# Minibinder designs against a Mortierellaceae DUF1772 protein

The target was a DUF1772-domain-containing protein from Mortierellaceae.

Target sequence: MPVVHQFRAVANTSNVLLITKIVTISSMGIYAGSALNFNTVIMPSLRRFAWNSSLSVWGEMFILSKPIQFTSIMTSVIGGSILFYQTRNPYYLAGAAMMGSILFYTNVLLHPIHAHLLDIRKHSREEPSVEEMLIQWDAIHFGRTLLSYGAMVVTLYAALSGPGYTRVSL

Starting binder sequence: PSEQTKEQFALFLTILAGFTVGLILEEADEAGDEEAGDAAAEKVIEETEEMISRLFNDEPPKPGTPVDIYLALYENF

Folding the sequences together gives this model.
């Protein structure tokens, strides 16, 4: 099977750990950057417009961002867990747990707010409190941004200070 | 689910398969059983292709599979 031969070539060069580190940390960076962009660019920009326009655009950005952000989180959790299993370095577990806690944080604190906002948007209801809800969403979303940057830093520290770092000087 | 959503789920499944195959082949090399490792890796790839096919054909995921768990978590994100 050609696909298995391609995987075997990579695995047989003893690159599995390195590739796992690259995929994991890159996924953390993709999420963290995407999340920060909401706090620093998108949400401040939307406050310059009427609530109905802001809600319409926010909803579209939320829907389009969700698959990419979620996949990045899940990849980070799985990759970080594998790195912990292979190296026994607890910093990898900490990074994975921090990324995983974003899901719990979202479910408890953000889901009620963005479900309500999406419902208002879907039914085109007049709701003057939308502006306040978007500000609240942005503030609570910042918690996810901080968690993801923390996870990325901890995981980078583990990758750069571990046995692979000593051997490769990277 | 949108086409973009299906593409991201398929990407996740592909990444998961890559992680799994890498671990399988590493363990098989340590055990000195390349044939068993290749067979196990091929099974993971075939199962992953089936999951991706079900996704793009709008078929429900098999209960308890990685896709089923992924979608359940995704709904609350």
């Amino acid at each position: 099977m050609p696909v298995v031969h391609q995987f075997r070539a990579v695995a047989n060069t003893s690159n599995v750990l390195l590739i796992t580190k690259i995929v994991t940390i890159s996924s953390m960076g993709i999420y963290a950057g995407s999340a920060l962009n909401f706090n620093t660019v998108i949400m401040p920009s939307l406050r310059r417009f009427a609530w109905n326009s802001s809600l319409s655009v926010w909803g579209e950005m939320f829907i389009l961002s969700k698959p990419i952000q979620f996949t990045s989180i899940m990849t980070s959790v799985i990759g970080g867990s594998i790195l912990f299993y292979q190296t026994r370095n607890p910093y990898y577990l900490a990074g994975a747990a921090m990324m995983g806690s974003i899901l719990f944080y979202t479910n408890v604190l953000l889901h009620p707010i963005h479900a309500h906002l999406l419902d208002i948007r879907k039914h085109s209801r007049e709701e003057p409190s939308v502006e306040e809800m978007l500000i609240q969403w942005d503030a609570i979303h910042f918690g996810r941004t901080l968690l993801s940057y923390g996870a990325m830093v901890v995981t980078l520290y583990a990758a750069l200070s571990g046995p692979g770092y000593t051997r490769v000087s990277l | 689910p949108s086409e973009q959503t299906k593409e991201q789920f398929a990407l996740f499944l592909t990444i998961l398969a890559g992680f799994t195959v890498g671990l399988i082949l590493e363990e098989a090399d340590e055990a000195g059983d390349e044939e068993a490792g290749d067979a196990a890796a091929e099974k993971v790839i075939e199962e992953t292709e089936e999951m991706i096919s079900r996704l793009f054909n709008d078929e429900p995921p098999k209960p308890g599979t990685p896709v089923d768990i992924y979608l359940a978590l995704y709904e609350n994100f």

None of these binders was made or assayed, and all structures and binding effects are computed predictions.

Design 1. The starting binder, the first template, received arginine in place of Gln4 and histidine in place of Asn76. Gln4, in helix 1, had hydrogen-bonded to the backbone of target Leu64, while Asn76, in helix 3, had grazed target Thr106, Asn107 and His111. The double mutant was predicted to bind more avidly than the template and replaced it. Arg4 kept the hydrogen bond and also packed against Leu64, while His76 stayed at the fringe. The added packing may have helped, but neither mutation was tried alone.

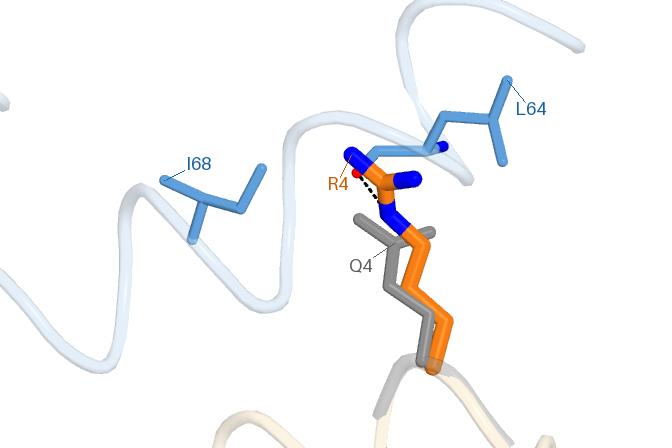
Arginine (orange) in place of Gln4 (gray), with target Leu64 and Ile68 (blue). Each close-up shows one of several predicted models, with close polar atoms joined by dashes; only those that persist from model to model count as bonds in the text.

Design 2. Leucine was put in place of Val67, a helix 3 residue with no lasting target contact. Predicted binding went up, and this design became the template. Leu67 made no lasting contact either, so the interface did not explain the gain. Leucine suits a helix better than valine does and may have steadied the binder's fold.

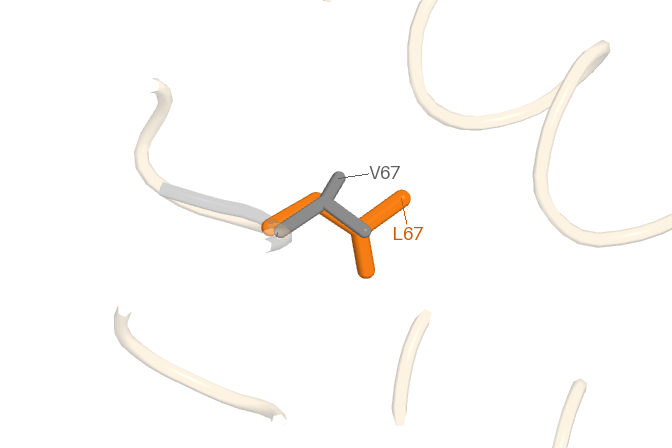
Leucine in place of Val67, with no target residue near enough to be drawn.

Design 3. This design had lysine in place of Arg4 and serine in place of Asp38. In the template's model, Arg4 only brushed target Leu64 and Ile68, while Asp38, in helix 2, lay against target Val4 and formed a salt bridge with target Arg8. The computed affinity roughly equaled that of the template, which was kept. Lys4 held no steady contact, and Ser38 hydrogen-bonded to Arg8, perhaps making up for the lost salt bridge.

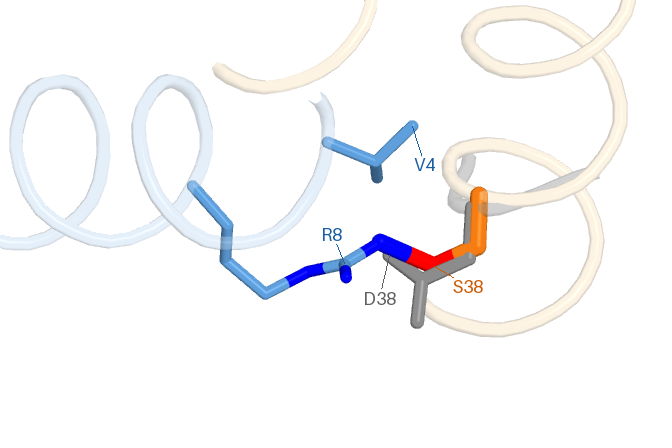
Serine in place of Asp38, with target Val4 and Arg8.

Design 4. Glutamine went in place of Glu26, which had rested on target Thr13 from helix 1 and hydrogen-bonded to target Gln86. The mutant was expected to bind much as the template did and was not carried forward. Gln26 preserved both contacts, suggesting that they did not depend on a negative charge.

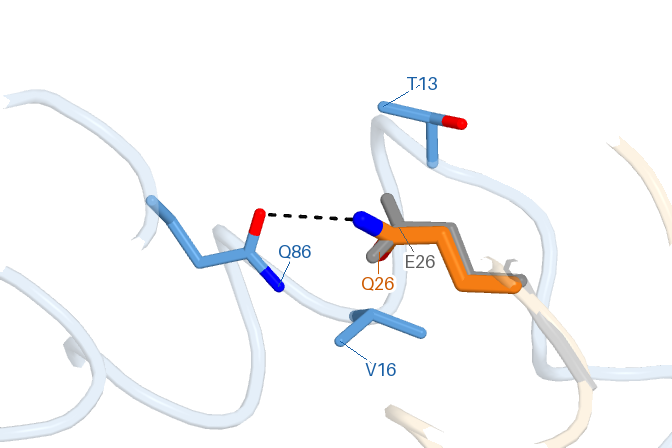
Glutamine in place of Glu26, with target Thr13, Val16 and Gln86.

Design 5. Methionine stood in place of Ile45, a helix 2 residue that had packed against target Val3 and Phe7. Predicted binding stayed about level, and the template was unchanged. Met45 retained the contact with Phe7 but lost Val3, so a flexible hydrophobic chain against the aromatic ring appeared to be enough.

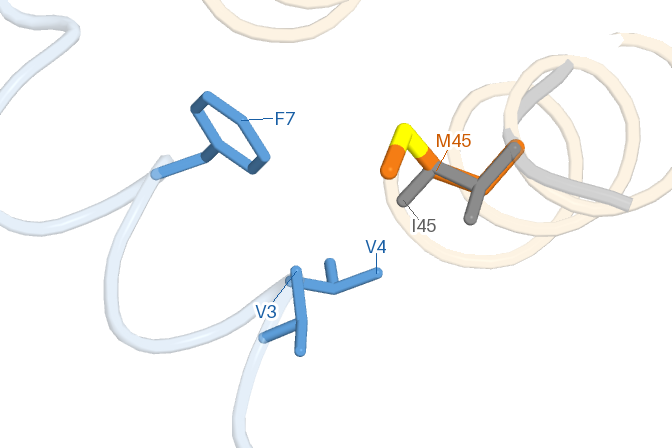
Methionine in place of Ile45, with target Val3, Val4 and Phe7.

Design 6. Phenylalanine was put in place of Gln8, in helix 1. The glutamine had lain against target Pro67 and Ile68, with a backbone hydrogen bond to target Thr71. The modelled affinity about matched that of the template, which was retained. Phe8 made the same contacts, and binder Arg4 regained its bond to the backbone of target Leu64. The ring apparently offered this nonpolar patch little that glutamine had not already supplied.

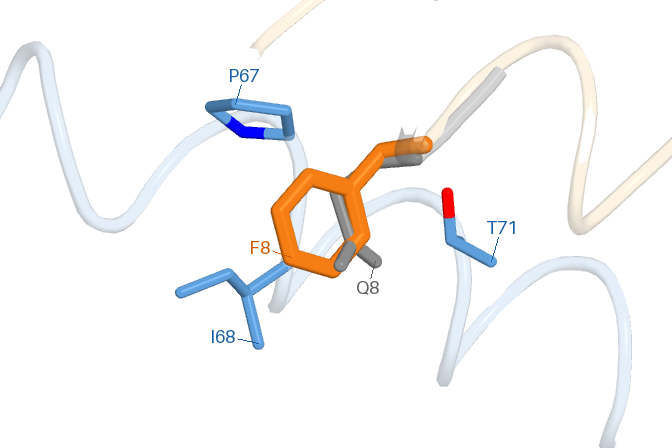
Phenylalanine in place of Gln8, with target Pro67, Ile68 and Thr71.

Design 7. This design carried valine in place of Glu26, the residue that touched target Thr13 and hydrogen-bonded to target Gln86. The mutant was predicted to bind about as avidly as the template and was set aside. Val26 lost the hydrogen bond but nestled against target Asn12, Thr13 and Val16. The broader packing may have offset that loss.

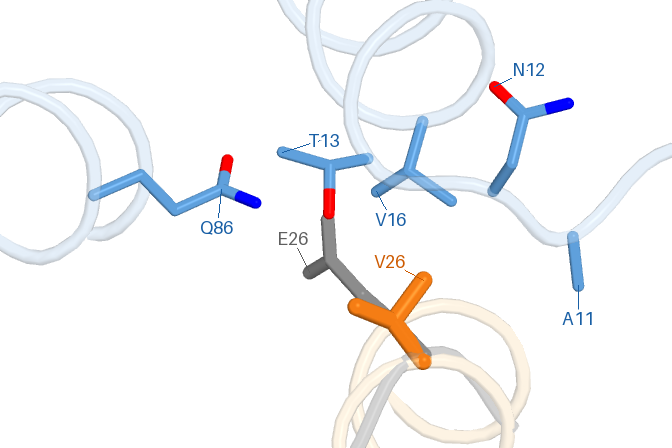
Valine in place of Glu26, with target Ala11, Asn12, Thr13, Val16 and Gln86.

Design 8. Glutamine returned in place of Arg4, together with glycine in place of His76. Arg4 had lightly touched target Leu64 and Ile68, and His76 had skimmed target Asn107 and His111. Computed binding stayed put, as did the template. Gln4 hydrogen-bonded to the Leu64 backbone, and the backbone of Gly76 bonded to Asn107. Neither arginine nor histidine seemed essential, which left the cause of the gain in design 1 uncertain.

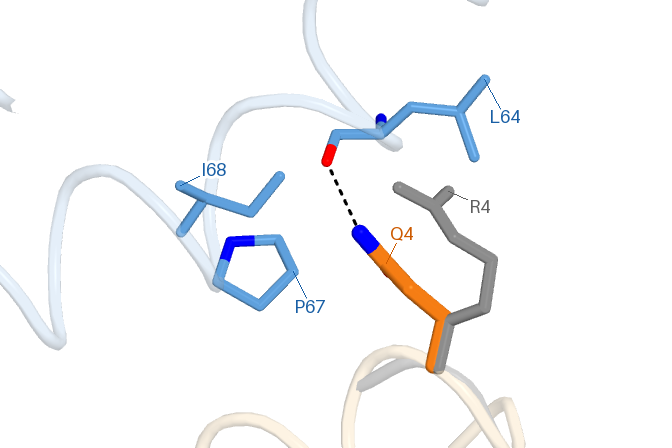
Glutamine in place of Arg4, with target Leu64, Pro67 and Ile68.

Design 9. Alanine went in place of Phe9, a helix 1 residue that had made only glancing contact with target Pro67 and Thr71. The predicted affinity exceeded that of the template, and this design took over the role. Ala9 itself hardly reached Thr71, but binder Arg4 now packed against target Leu64 and Pro67, and binder Phe12 gained target Thr75. Binder Tyr70 lost its contact with target Met74. Removing a bulky, little-used ring may have let helix 1 settle more snugly onto the target.

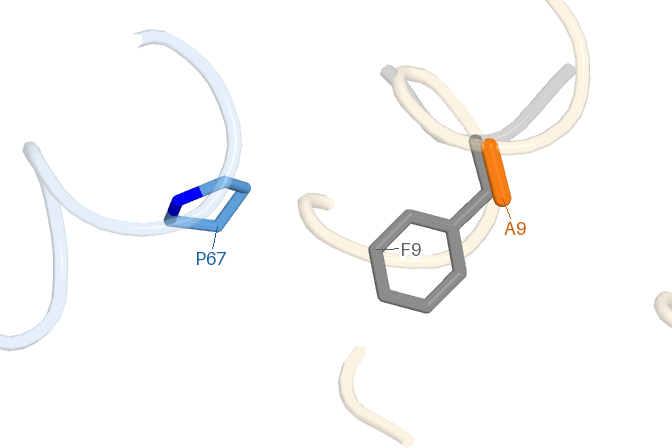
Alanine in place of Phe9, with target Pro67.

Design 10. Tyrosine was put in place of Leu25, which had leaned on target Phe7 and Arg8 from helix 1. The mutant was expected to bind much like the template and was not adopted. Tyr25 kept both contacts and reached target Ala11. However, binder Asp29 lost its salt bridge to Arg8, and binder Ala41 came away from target Val4, so the larger ring may have cost as much as it added.

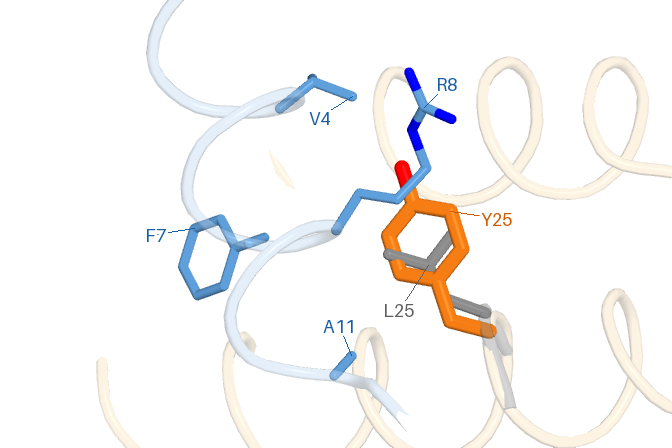
Tyrosine in place of Leu25, with target Val4, Phe7, Arg8 and Ala11.

Design 11. Isoleucine stood in place of Val21, a helix 1 residue lying against target Phe7. Modelled binding held roughly steady, and the template remained. Ile21 still met Phe7, but binder Ile45 no longer did. The extra carbon may simply have changed how the two residues shared the ring.

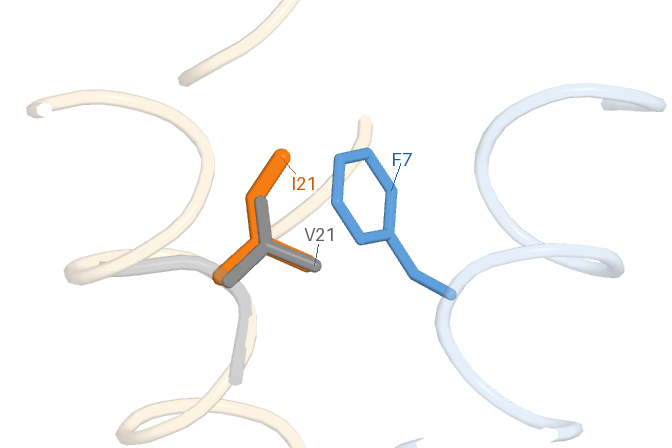
Isoleucine in place of Val21, with target Phe7.

Design 12. This design had valine in place of Arg4, which in the current template packed against target Leu64 and Pro67 and hydrogen-bonded to the Leu64 backbone. The computed affinity was about equal to the template's, and the mutation was dropped. The valine kept only the Pro67 contact, suggesting that arginine's interactions with Leu64 contributed little.

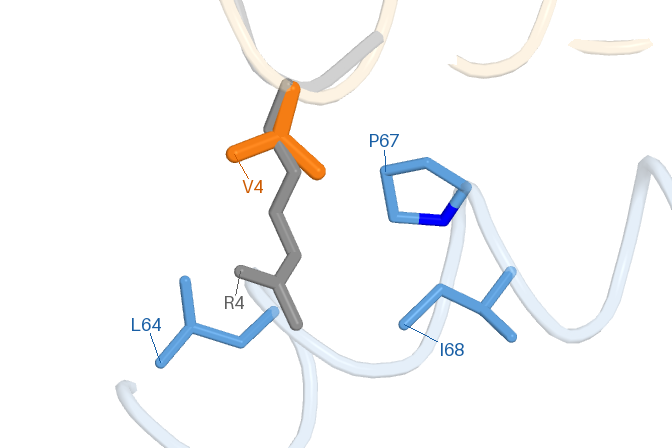
Valine in place of Arg4, with target Leu64, Pro67 and Ile68.

Design 13. Threonine went in place of Glu30, a helix 1 residue without a persistent target contact. The mutant was predicted to bind about as well as the template, which stayed. Thr30 also formed no stable contact, so the change in size and charge probably fell outside the working interface.

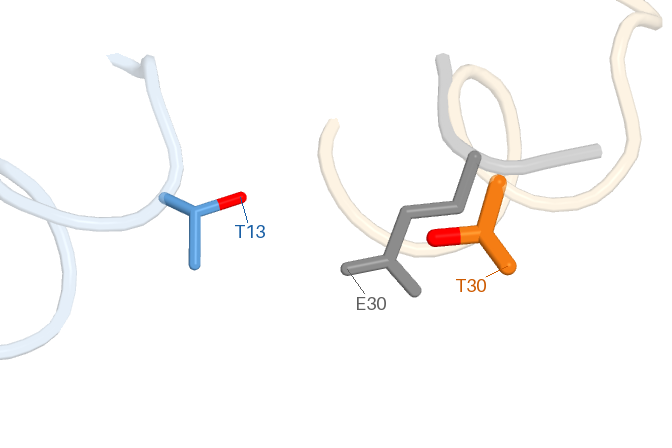
Threonine in place of Glu30, with target Thr13.

Design 14. Serine was put in place of both Phe12 and His76. Phe12, in helix 1, had covered target Met74, Thr75 and Ile78, whereas His76 had merely brushed target Thr106, Asn107 and His111. Predicted binding went down sharply, and the template was kept. Ser12 scarcely reached target Thr71 and Met74, and Ser76 stayed peripheral, although binder Leu16 picked up a contact with Ile78. The likeliest cause was that a small polar side chain could not cover this largely hydrophobic patch, but the two mutations were not separated.

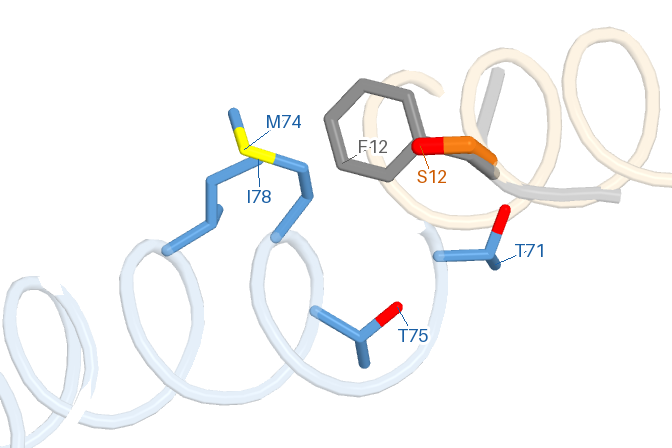
Serine in place of Phe12, with target Thr71, Met74, Thr75 and Ile78.

Design 15. This design combined leucine in place of Glu46 with glycine in place of Phe77. Glu46, in helix 2, had no steady partner on the target. The C-terminal Phe77 had sat among target Lys66, Gln69, Phe70, Ile73, Leu103, Thr106 and Arg144, with its backbone hydrogen-bonded to target His114. The predicted affinity trailed that of the template, and neither mutation was kept. Leu46 did not engage the target, and Gly77 only grazed Lys66, Leu103 and Thr106, while binder Tyr70 regained target Met74. Emptying the ring's pocket probably caused the drop, although an effect of Leu46 could not be excluded.

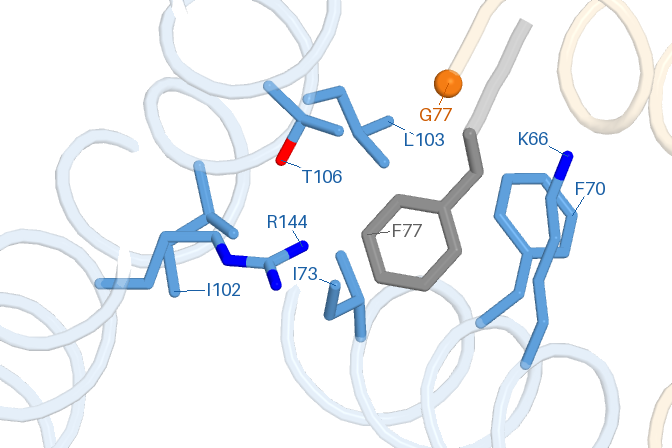
Glycine in place of Phe77, with target Lys66, Phe70, Ile73, Ile102, Leu103, Thr106 and Arg144.

Design 9 was the best of the series, with arginine in place of Gln4, alanine in place of Phe9, leucine in place of Val67 and histidine in place of Asn76. It was predicted to bind far better than the starting binder, and its interface was modelled with confidence.

Best binder sequence: PSERTKEQAALFLTILAGFTVGLILEEADEAGDEEAGDAAAEKVIEETEEMISRLFNDEPPKPGTPLDIYLALYEHF

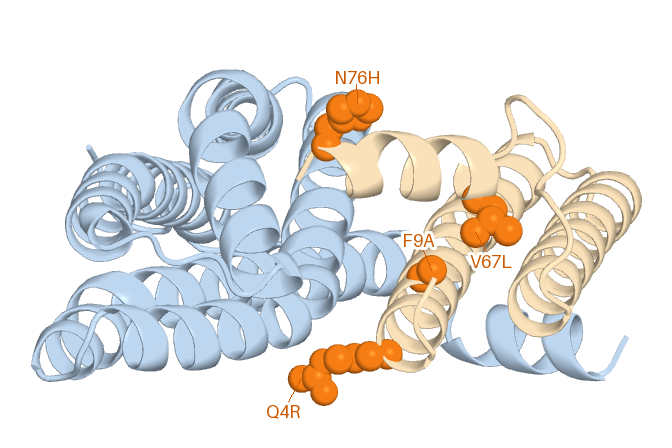
The whole complex of the target (pale blue) and design 9 (pale orange), with side chains that differ from the start as orange spheres.

The predictions favored a broad hydrophobic face with aromatic side chains at binder positions 12 and 77. Phe12 covered target Met74, Thr75 and Ile78, and Phe77 filled the pocket around target Phe70, Ile73 and Leu103. Binder Phe19 lay among target Thr20, Val23, Ile78, Gly79 and Ile82, and binder Tyr70, Leu73 and Tyr74 gathered around target Phe70, though none of these positions was varied. Target Phe7 was met by hydrophobic residues at binder positions 21, 25 and 45, each of which tolerated another largely nonpolar side chain. Target Arg8 paired with binder Asp29, Glu34 and Asp38, and losing one of these salt bridges appeared tolerable.

The predictions also favored a small residue at binder position 9 and leucine over valine at 67, although neither gripped the target directly. Positions 4, 8, 26 and 30 accepted quite different side chains with little predicted effect. The changes to avoid, judging from the double mutants, were those that traded the ring of Phe12 or Phe77 for a very small residue.